Antibody variants against a Veneridae Fkbp12-like protein

The target was an Fkbp12-like peptidyl-prolyl cis-trans isomerase from Veneridae: MNWSICLIIAVFIWNVDCQTRPVRKYKVKENPSGAKPQSGDRVIVHYTGNLKGVNNTIGTKFDSSRDRNDPFRFTLFKGEVISGWDIAVNSMRVGDRAWFDIPSDLAYGPNGSPPAIPRNADLLFDIELLGIEPRPAPNQASAQNGLL

The starting antibody Fv, numbered sequentially along each chain, was: VH: DVQLQESGPSLVKPSQTLSLTCSVTGDSITDNLISWIRKFPGNRLEYMGYVDYDGNTLYNPSLKSRISITRDTSKNQYYLDLNSVTTEDTATYYCANEDFDYWGQGTLVTVSA VL: DIVLTQSPATLSVTPGNSVSLSCRASQSIDYSLHWYQQKSHESPRLLIKYVEFLESGIPSRFRGRGRGTRFRLSINSVETEDFGMYFCQQDSNDTYTFGGGTKLEIK

Modelled complex:
Amino acid sequence: MNWSICLIIAVFIWNVDCQTRPVRKYKVKENPSGAKPQSGDRVIVHYTGNLKGVNNTIGTKFDSSRDRNDPFRFTLFKGEVISGWDIAVNSMRVGDRAWFDIPSDLAYGPNGSPPAIPRNADLLFDIELLGIEPRPAPNQASAQNGLL
Amino acid sequence: DVQLQESGPSLVKPSQTLSLTCSVTGDSITDNLISWIRKFPGNRLEYMGYVDYDGNTLYNPSLKSRISITRDTSKNQYYLDLNSVTTEDTATYYCANEDFDYWGQGTLVTVSA
Amino acid sequence: DIVLTQSPATLSVTPGNSVSLSCRASQSIDYSLHWYQQKSHESPRLLIKYVEFLESGIPSRFRGRGRGTRFRLSINSVETEDFGMYFCQQDSNDTYTFGGGTKLEIK
């Protein structure tokens, strides 16, 4: 059997590309009865982000919605956030809190986001999924489209 | 950096209330979640509880009938009251911040007649 | 509630050798396990958050691993400053408990 680094990475995440490191999830709090978000849902989160140093060292905090006491809202899988966030929040239910290790390829990549995020920065995020804003129902949408 | 310091009596008689203060100082003073932890003779650590930014508390169930944690944000002081103490409450008492990366030096409280 | 059992209670080691300390949880806490060091006459010092993430300023000879109910703290090439007590602590689902500690002492 021919084992490679790609096969070891694929065991943790279904990504077979040797150039792409997976998002790794560290559960803190679980709510198994919580609603699961779907693509296109508008989600509400609290987060704290730190740069990741060498040897898993926790680096500088660069952002936190908790410090502002202002939850952050975005639409899942619509390009509003780094792709690592879409992957992370998609793995959660409302009421979950988890710590995520997000590789630079799924974050700000080779360019970073100066001044706070350097080039090729791996990131650590503490994310809490607070809620999902409801979408209009399909029957409601038909009524709203002028079927009077 | 944040600095925490416990203060209060070092000797308390049985059945009395143990009252301690945690004073918080530092470069960036904001509302804090402050926890109280104690270390018994024999090196066992026990988490006692916290008070958060909104004044909500969480207490160790083993202490829930005797403990009160309060705060005065205008003074950056956080208070521990433990009622009806016995000799089994003899311990070193610590306060710590939310991330547990800053701790006070600890204060030894002896409960003795 | 959640009991953390640390073993061994005492671990004697010659400086330069490597050691591994164990922490076992009575039920799954996933990754909600943290490690502290306490030297004589000092306050506890946070070493590692969430099993494997080193606090700023902690030497790379410290490493954590584990998930669920079984966790380990490794120290490669123990230095004289490393002797003291080591505690694991969990904060799963708004509960907070400490392990009984492992004393790391010079052989």
């Amino acid at each position: 059997m021919n084992w490679s680094i790609c096969l070891i990475i694929a065991v943790f995440i279904w990504n077979v590309d040797c150039q792409t490191r997976p998002v790794r999830k560290y559960k803190v709090k679980e709510n198994p009865s919580g609603a699961k978000p779907q693509s296109g849902d508008r989600v509400i989160v609290h987060y704290t982000g730190n740069l990741k140093g060498v040897n898993n060292t926790i680096g500088t905090k660069f952002d936190s919605s908790r410090d502002r006491n202002d939850p952050f809202r975005f639409t899942l899988f619509k390009g509003e956030v780094i792709s690592g966030w879409d992957i992370a929040v998609n793995s959660m239910r409302v009421g979950d809190r988890a710590w995520f290790d997000i590789p630079s390829d799924l974050a700000y990549g080779p360019n970073g986001s100066p001044p706070a995020i350097p080039r090729n920065a791996d990131l650590l995020f503490d994310i809490e999924l607070l809620g999902i804003e409801p979408r209009p129902a399909p029957n409601q949408a038909s009524a709203q489209n002028g079927l009077l | 950096d944040v600095q925490l310091q416990e203060s209060g009596p070092s000797l308390v008689k049985p059945s009395q209330t143990l009252s301690l203060t945690c004073s918080v100082t530092g470069d960036s003073i904001t509302d804090n979640l402050i926890s109280w932890i104690r270390k018994f003779p024999g090196n066992r650590l026990e988490y006692m509880g916290y008070v958060d930014y909104d004044g909500n508390t969480l207490y160790n169930p083993s202490l829930k009938s005797r403990i009160s944690i309060t705060r005065d944000t205008s003074k950056n002081q956080y208070y521990l009251d433990l009622n009806s103490v016995t000799t089994e409450d003899t311990a070193t008492y610590y306060c710590a911040n939310e991330d547990f990366d800053y701790w006070g030096q600890g204060t030894l409280v002896t409960v003795s007649a | 509630d959640i009991v953390l059992t640390q073993s061994p209670a005492t671990l004697s080691v010659t400086p330069g050798n490597s050691v591994s300390l164990s922490c076992r949880a009575s039920q799954s806490i996933d990754y909600s396990l943290h490690w502290y060091q306490q030297k004589s006459h000092e306050s506890p010092r946070l070493l590692i958050k969430y099993v494997e993430f080193l606090e700023s300023g902690i030497p790379s000879r410290f490493r954590g691993r584990g998930r669920g109910t079984r966790f380990r703290l490794s120290i490669n090439s123990v230095e004289t400053e490393d002797f003291g007590m080591y505690f694991c602590q969990q904060d799963s689902n708004d509960t907070y408990t400490f392990g009984g500690g492992t004393k790391l002492e010079i052989k």

All structures here were computed, and the binding outcomes are predictions drawn from them, not measurements.

The first variant swapped D to N at heavy position 31. Versus the starting design, it was predicted to bind equally well. Neither side chain at this CDR-H1 position made a steady contact with the target, so removing the charge probably had little to act on. The starting design remained the baseline.

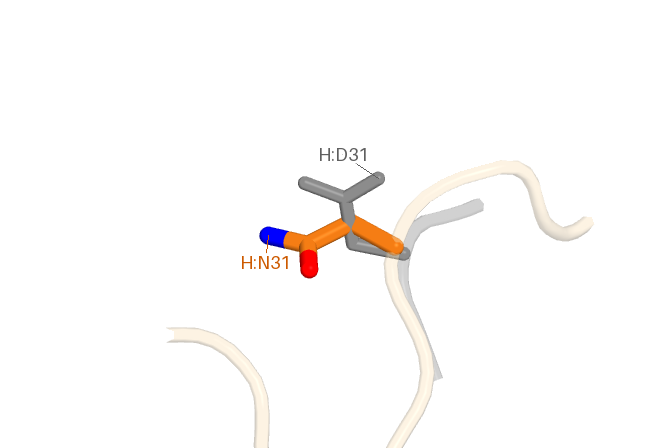
Heavy D31N, with no target residue near enough to draw; close-ups show old side chains in gray, new ones in orange and target residues in blue. In every panel, a dashed line is a polar contact in that particular model; a bond that most other predictions lack is treated as absent in the text.

Three light-chain swaps came next: Y to T at position 31, F to E at position 53 and L to V at position 54. Toward the target, this variant was a far weaker predicted binder. In the baseline, light Y31 in CDR-L1 rested on target Y26. In CDR-L2, light F53 lay against target Y26, N56, I58, W99 and L124, while light L54 formed backbone-to-backbone hydrogen bonds with target N56 and I58. The variant could not be placed reliably on the target. Putting a carboxylate into that largely nonpolar patch was a plausible cause, though the swaps were not separated. None was kept.

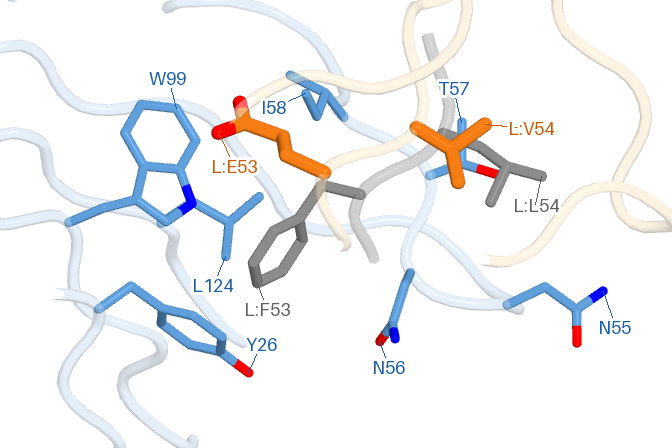
Light F53E and L54V laid onto the baseline pose, with target Y26, N56, I58, W99 and L124 among the residues drawn.

Another variant combined L to E at heavy position 33, Y to E at light position 31 and F to Y at light position 53. With these swaps, the binder was predicted to grip the target far better. Light Y53 kept the packing of the phenylalanine, extended it to target D101, and added hydrogen bonds to target Y26 and D101. Tyrosine seemed well suited to a nonpolar patch with polar partners at its edge. Light E31 still rested on target Y26, and heavy E33 in CDR-H1 grazed target K29, where the leucine had made no steady contact. This comparison alone could not divide the credit. All three swaps entered the baseline.

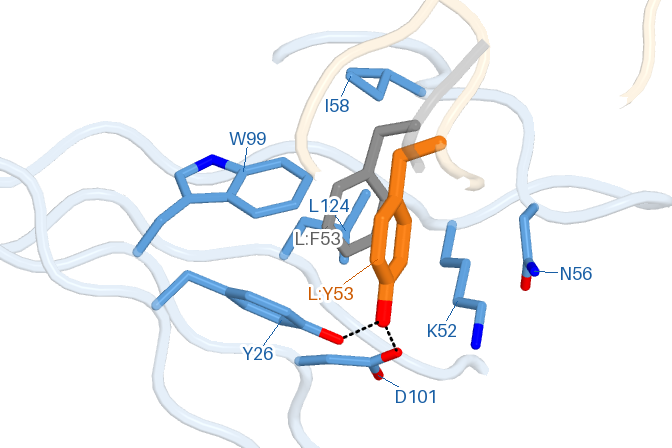
Light F53Y among target Y26, K52, N56, I58, W99, D101 and L124.

Versus the new baseline, L to I at light position 54 was predicted to bind about equally well. The hydrogen bonds to target N56 and I58 persisted, as might be expected of bonds made by the backbone. Light R63 also came to lie against target N55, without evident benefit. The leucine stayed.

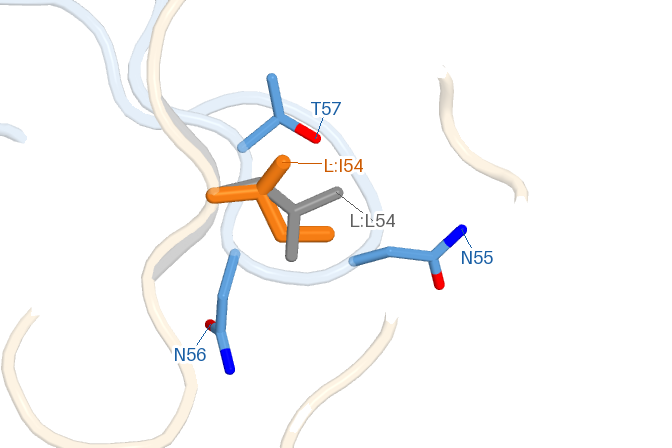
Light L54I beside target N55, N56 and T57.

A variant with Y to K at heavy position 53 was built from the baseline. It was the stronger predicted binder. Both residues at this CDR-H2 position only brushed target E128. A lysine near a glutamate might offer some electrostatic attraction, but no salt bridge appeared, and the contacts did not explain the gain. Heavy K53 was carried forward.

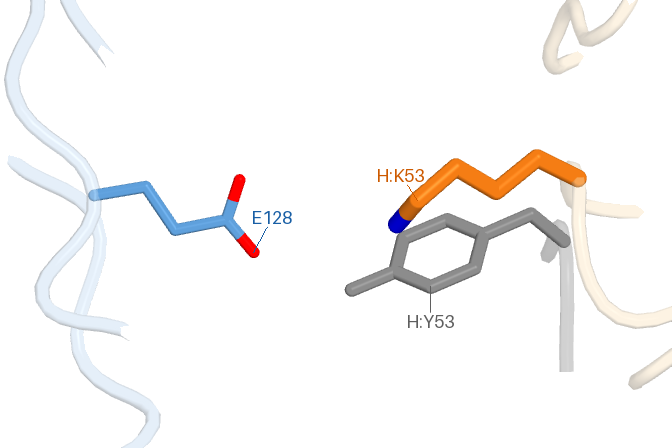
Heavy Y53K near target E128.

With L to I at light position 54, now on the heavy K53 background, the modeled grip on the target was about the same. The backbone bonds to target N56 and I58 again held. This time light R63 both packed against target N55 and hydrogen-bonded to it, yet the extra contact brought no clear advantage. The baseline did not change.

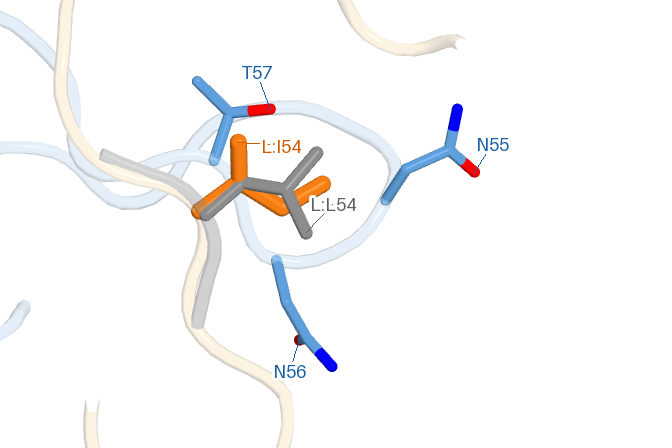
Light L54I with target N55, N56 and T57.

Versus the baseline, S to Y at light position 92 was predicted to bind worse. The serine, in CDR-L3, had no steady partner, whereas the tyrosine lay against target K27 and hydrogen-bonded to target E30. The binder also shifted on the target. Light S32 gained a hydrogen bond to the backbone of target K27, light Y50 met target V28, and light N93 paired with the V28 backbone, while light K49 lost its packing on target W99. The bulky ring may have pushed the antibody into a less favorable seat despite the added contacts. The swap was dropped.

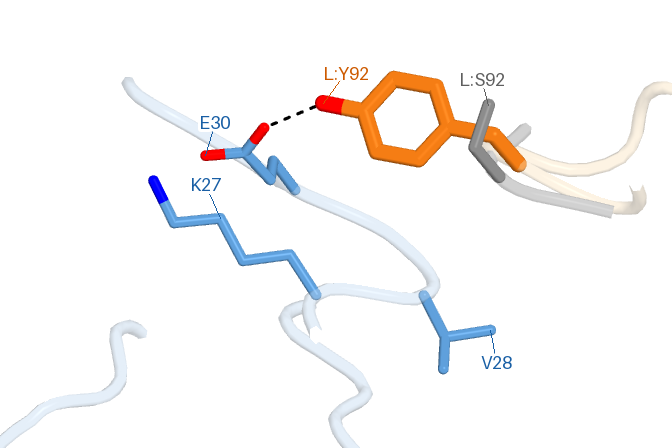
Light S92Y with target K27, V28 and E30, the old binder laid onto the new pose.

The next variant carried Q in place of Y at light position 53. Toward the target, it was a far weaker binder in the prediction. No dependable pose emerged to replace the tyrosine's packing and its hydrogen bonds to target Y26 and D101. Glutamine can make hydrogen bonds, but it presumably could not stand in for a broad ring against target I58, W99 and L124. The tyrosine was retained.

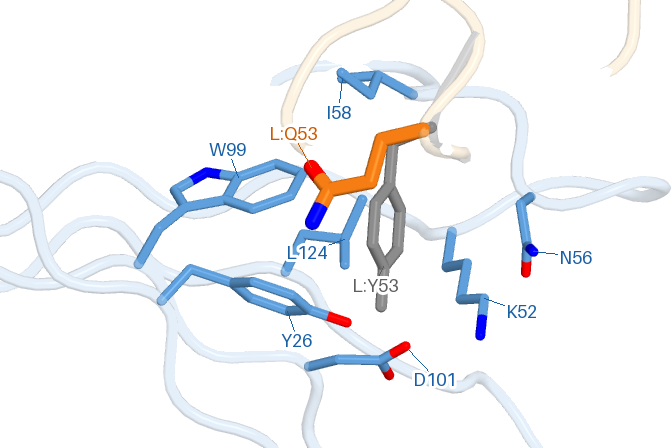
Light Y53Q laid onto the baseline pose, with target Y26, K52, N56, I58, W99, D101 and L124.

With Y to F at light position 53, the binder was predicted to grip the target worse. The ring still lay against target Y26, N56, I58 and L124, but the hydrogen bonds to Y26 and D101 disappeared, as did the packing on W99 and D101. New contacts from light Y50 to target V28 and light S60 to target N55 did not compensate. This reversal isolated the hydroxyl and suggested that it had supplied part of the earlier three-swap gain. Light Y53 stayed.

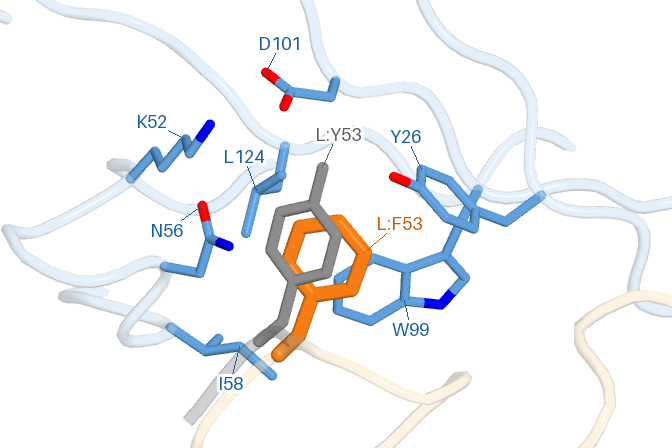
Light Y53F surrounded by target Y26, K52, N56, I58, W99, D101 and L124.

Versus the baseline, Y to T at light position 53 was predicted to bind far worse. The modeling gave no trustworthy placement. Threonine has a hydroxyl, but on a short, branched side chain that probably could neither cover the patch nor reach target D101. Together with the glutamine and phenylalanine results, this suggested that the ring anchored the pose and the hydroxyl improved it. The swap was discarded.

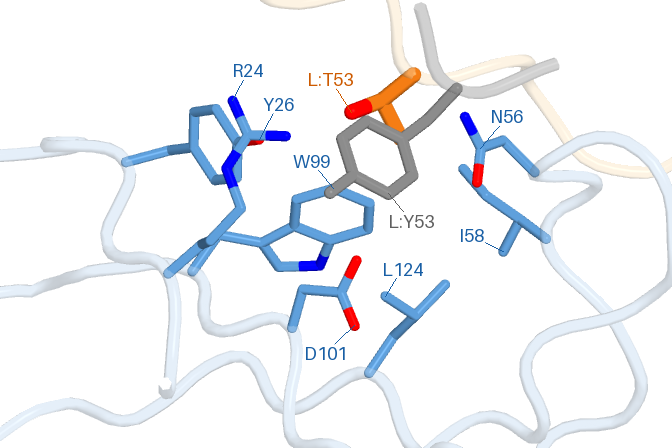
Light Y53T laid onto the baseline pose, with target R24, Y26, N56, I58, W99, D101 and L124.

A variant with E to D at heavy position 98 was built from the baseline. Its predicted binding was neither stronger nor weaker. Both acids at this CDR-H3 position formed a salt bridge with target R97, whose long, flexible side chain apparently accommodated either length. The glutamate was kept.

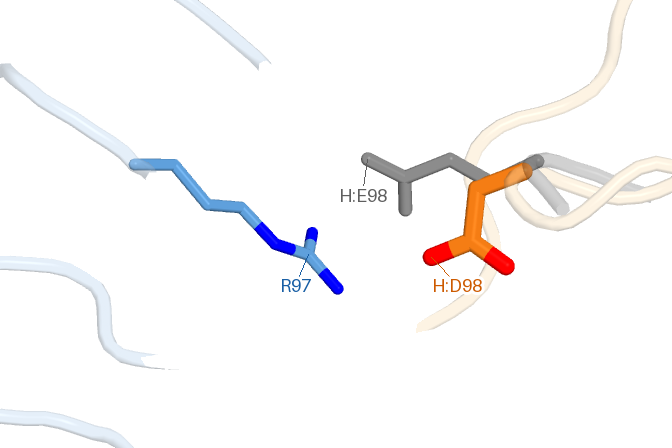
Heavy E98D with target R97.

With D to S at light position 91, the binder was expected to grip the target better. Neither residue at this CDR-L3 position had a steady contact with the target. The difference appeared on the other chain, where heavy E98 added a salt bridge to target K29. Removing a negative charge may have let that glutamate settle more favorably, an indirect effect that the contacts suggested but did not establish. Light S91 joined the baseline.

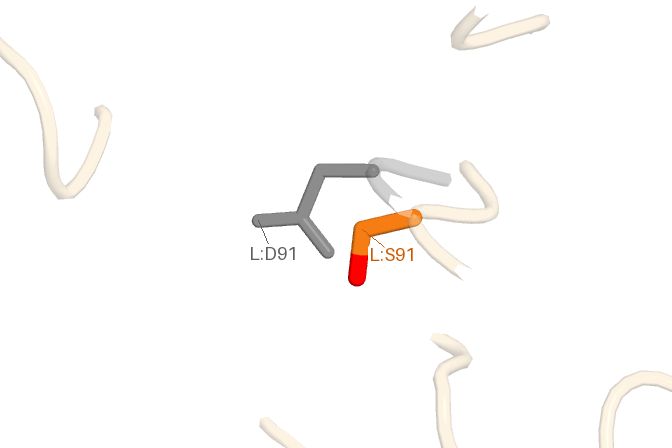
Light D91S, with no target residue close enough to be drawn.

The following variant had E to D at heavy position 98, D to I at heavy position 99 and E to W at light position 31. Versus the baseline, it was predicted to bind worse. Heavy D98 held target R97 but lost K29, so side-chain length may have mattered now that the glutamate reached both. Heavy I99 removed a like-charge approach to target D126, yet only skimmed V28, R97 and D126. Light W31 packed against target R24 as well as Y26, while light E52 lost its hydrogen bond to target N56. The lost polar contacts might have outweighed the gains, but no single swap could be blamed. None was kept.

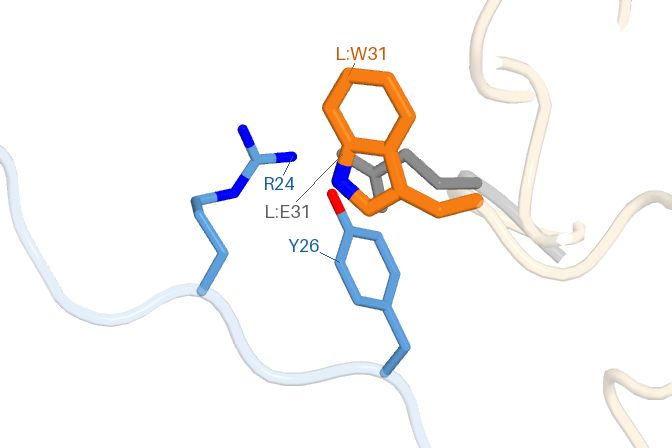
Light E31W with target R24 and Y26.

A variant was then built with D to S at heavy position 31, Y to F at light position 53 and L to I at light position 54. It was by far the weaker predicted binder. Heavy position 31 still had no steady contact, and light I54 preserved the backbone bonds. Light F53 again gave up the hydrogen bonds to target Y26 and D101 and the packing on W99 and D101, although light E52 gained a hydrogen bond to Y26. The missing hydroxyl likely contributed, but the contacts did not explain why the loss exceeded that from phenylalanine alone. The baseline stood.

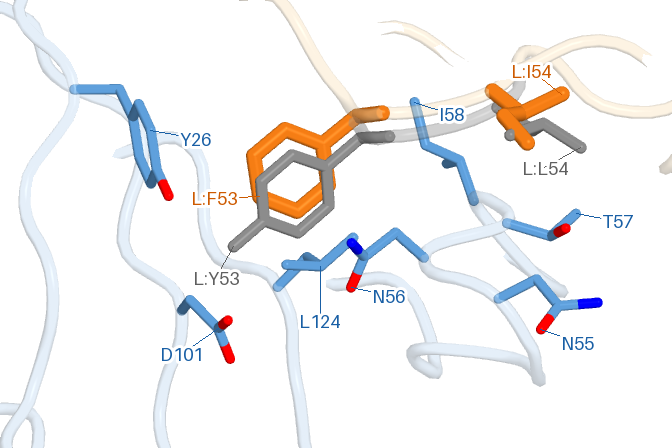
Light Y53F and L54I with target Y26, N55, N56, T57, I58, D101 and L124.

With D to F at heavy position 27, the predicted grip on the target was about the same. Neither residue at this CDR-H1 position engaged the target steadily, so the added ring seemed to have nothing to pack against. It was not carried forward.

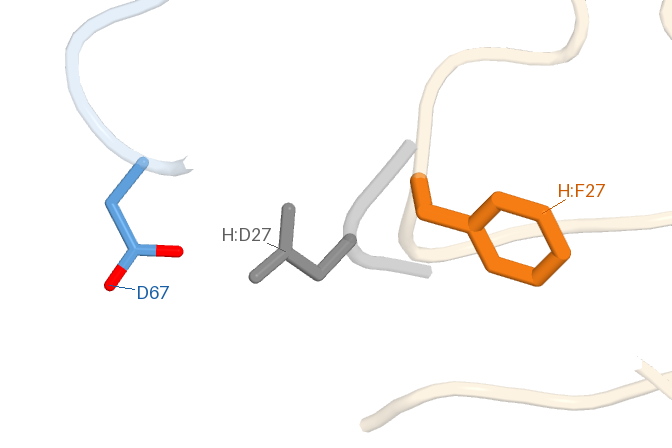
Heavy D27F with target D67.

Three CDR-L2 swaps were made together: Y to E at light position 50, E to W at light position 52 and L to P at light position 54. Versus the baseline, the variant was predicted to bind far worse. Light Y50 had packed against target Y26 and W99 and hydrogen-bonded to the K27 backbone. Light E52 had formed a salt bridge with target R24 and a hydrogen bond with N56. The swaps removed that ring and that acid, and proline lacks the backbone NH that light L54 could offer in pairing with target N56 and I58. Any of these changes might explain why no credible pose was found. All were dropped.

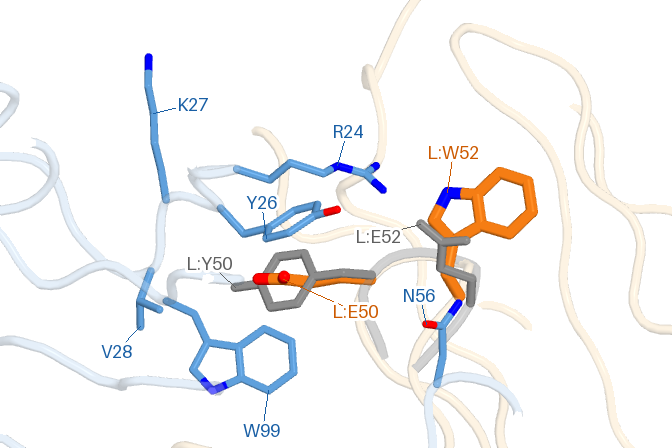
Light Y50E and E52W laid onto the baseline pose, with target R24, Y26, K27, V28, N56 and W99.

The best design overall carried heavy L33E and Y53K with light Y31E, F53Y and D91S. It was predicted to bind far better than the start, through a confidently modeled interface in which heavy E33 also formed a salt bridge with target K29. Its sequence was: VH: DVQLQESGPSLVKPSQTLSLTCSVTGDSITDNEISWIRKFPGNRLEYMGYVDKDGNTLYNPSLKSRISITRDTSKNQYYLDLNSVTTEDTATYYCANEDFDYWGQGTLVTVSA VL: DIVLTQSPATLSVTPGNSVSLSCRASQSIDESLHWYQQKSHESPRLLIKYVEYLESGIPSRFRGRGRGTRFRLSINSVETEDFGMYFCQQSSNDTYTFGGGTKLEIK

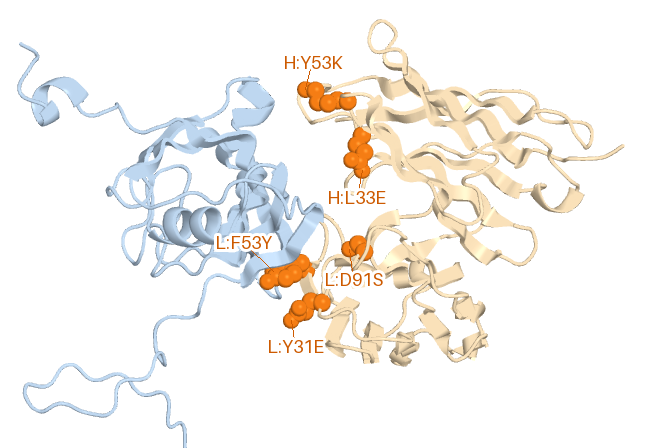
The whole final complex, with the target in pale blue, the binder in pale orange and side chains that differ from the start as orange spheres.

The predictions favored a binder centered on CDR-L2, covering the strand surface around target Y26, I58, W99 and L124. Light position 53 did best as tyrosine, with a ring for that patch and a hydroxyl for target Y26 and D101. Phenylalanine was poorer, and no variant lacking a ring there gave a reliable pose. Light Y50 and K49 added packing against target W99. Light position 54 contributed through its backbone to target N56 and I58, and accepted leucine or isoleucine.

Around this center, the favored design met basic target residues with acids: light E52 for R24, heavy E33 for K29, and heavy E98 for both K29 and R97. The predictions also preferred lysine to tyrosine at heavy position 53 and serine to aspartate at light position 91, for less certain reasons. They argued against a bulky tyrosine at light position 92 and against replacing light Y50, E52 and L54 together, and showed no benefit from the lone swaps at heavy positions 27 and 31, which had no steady contact with the target.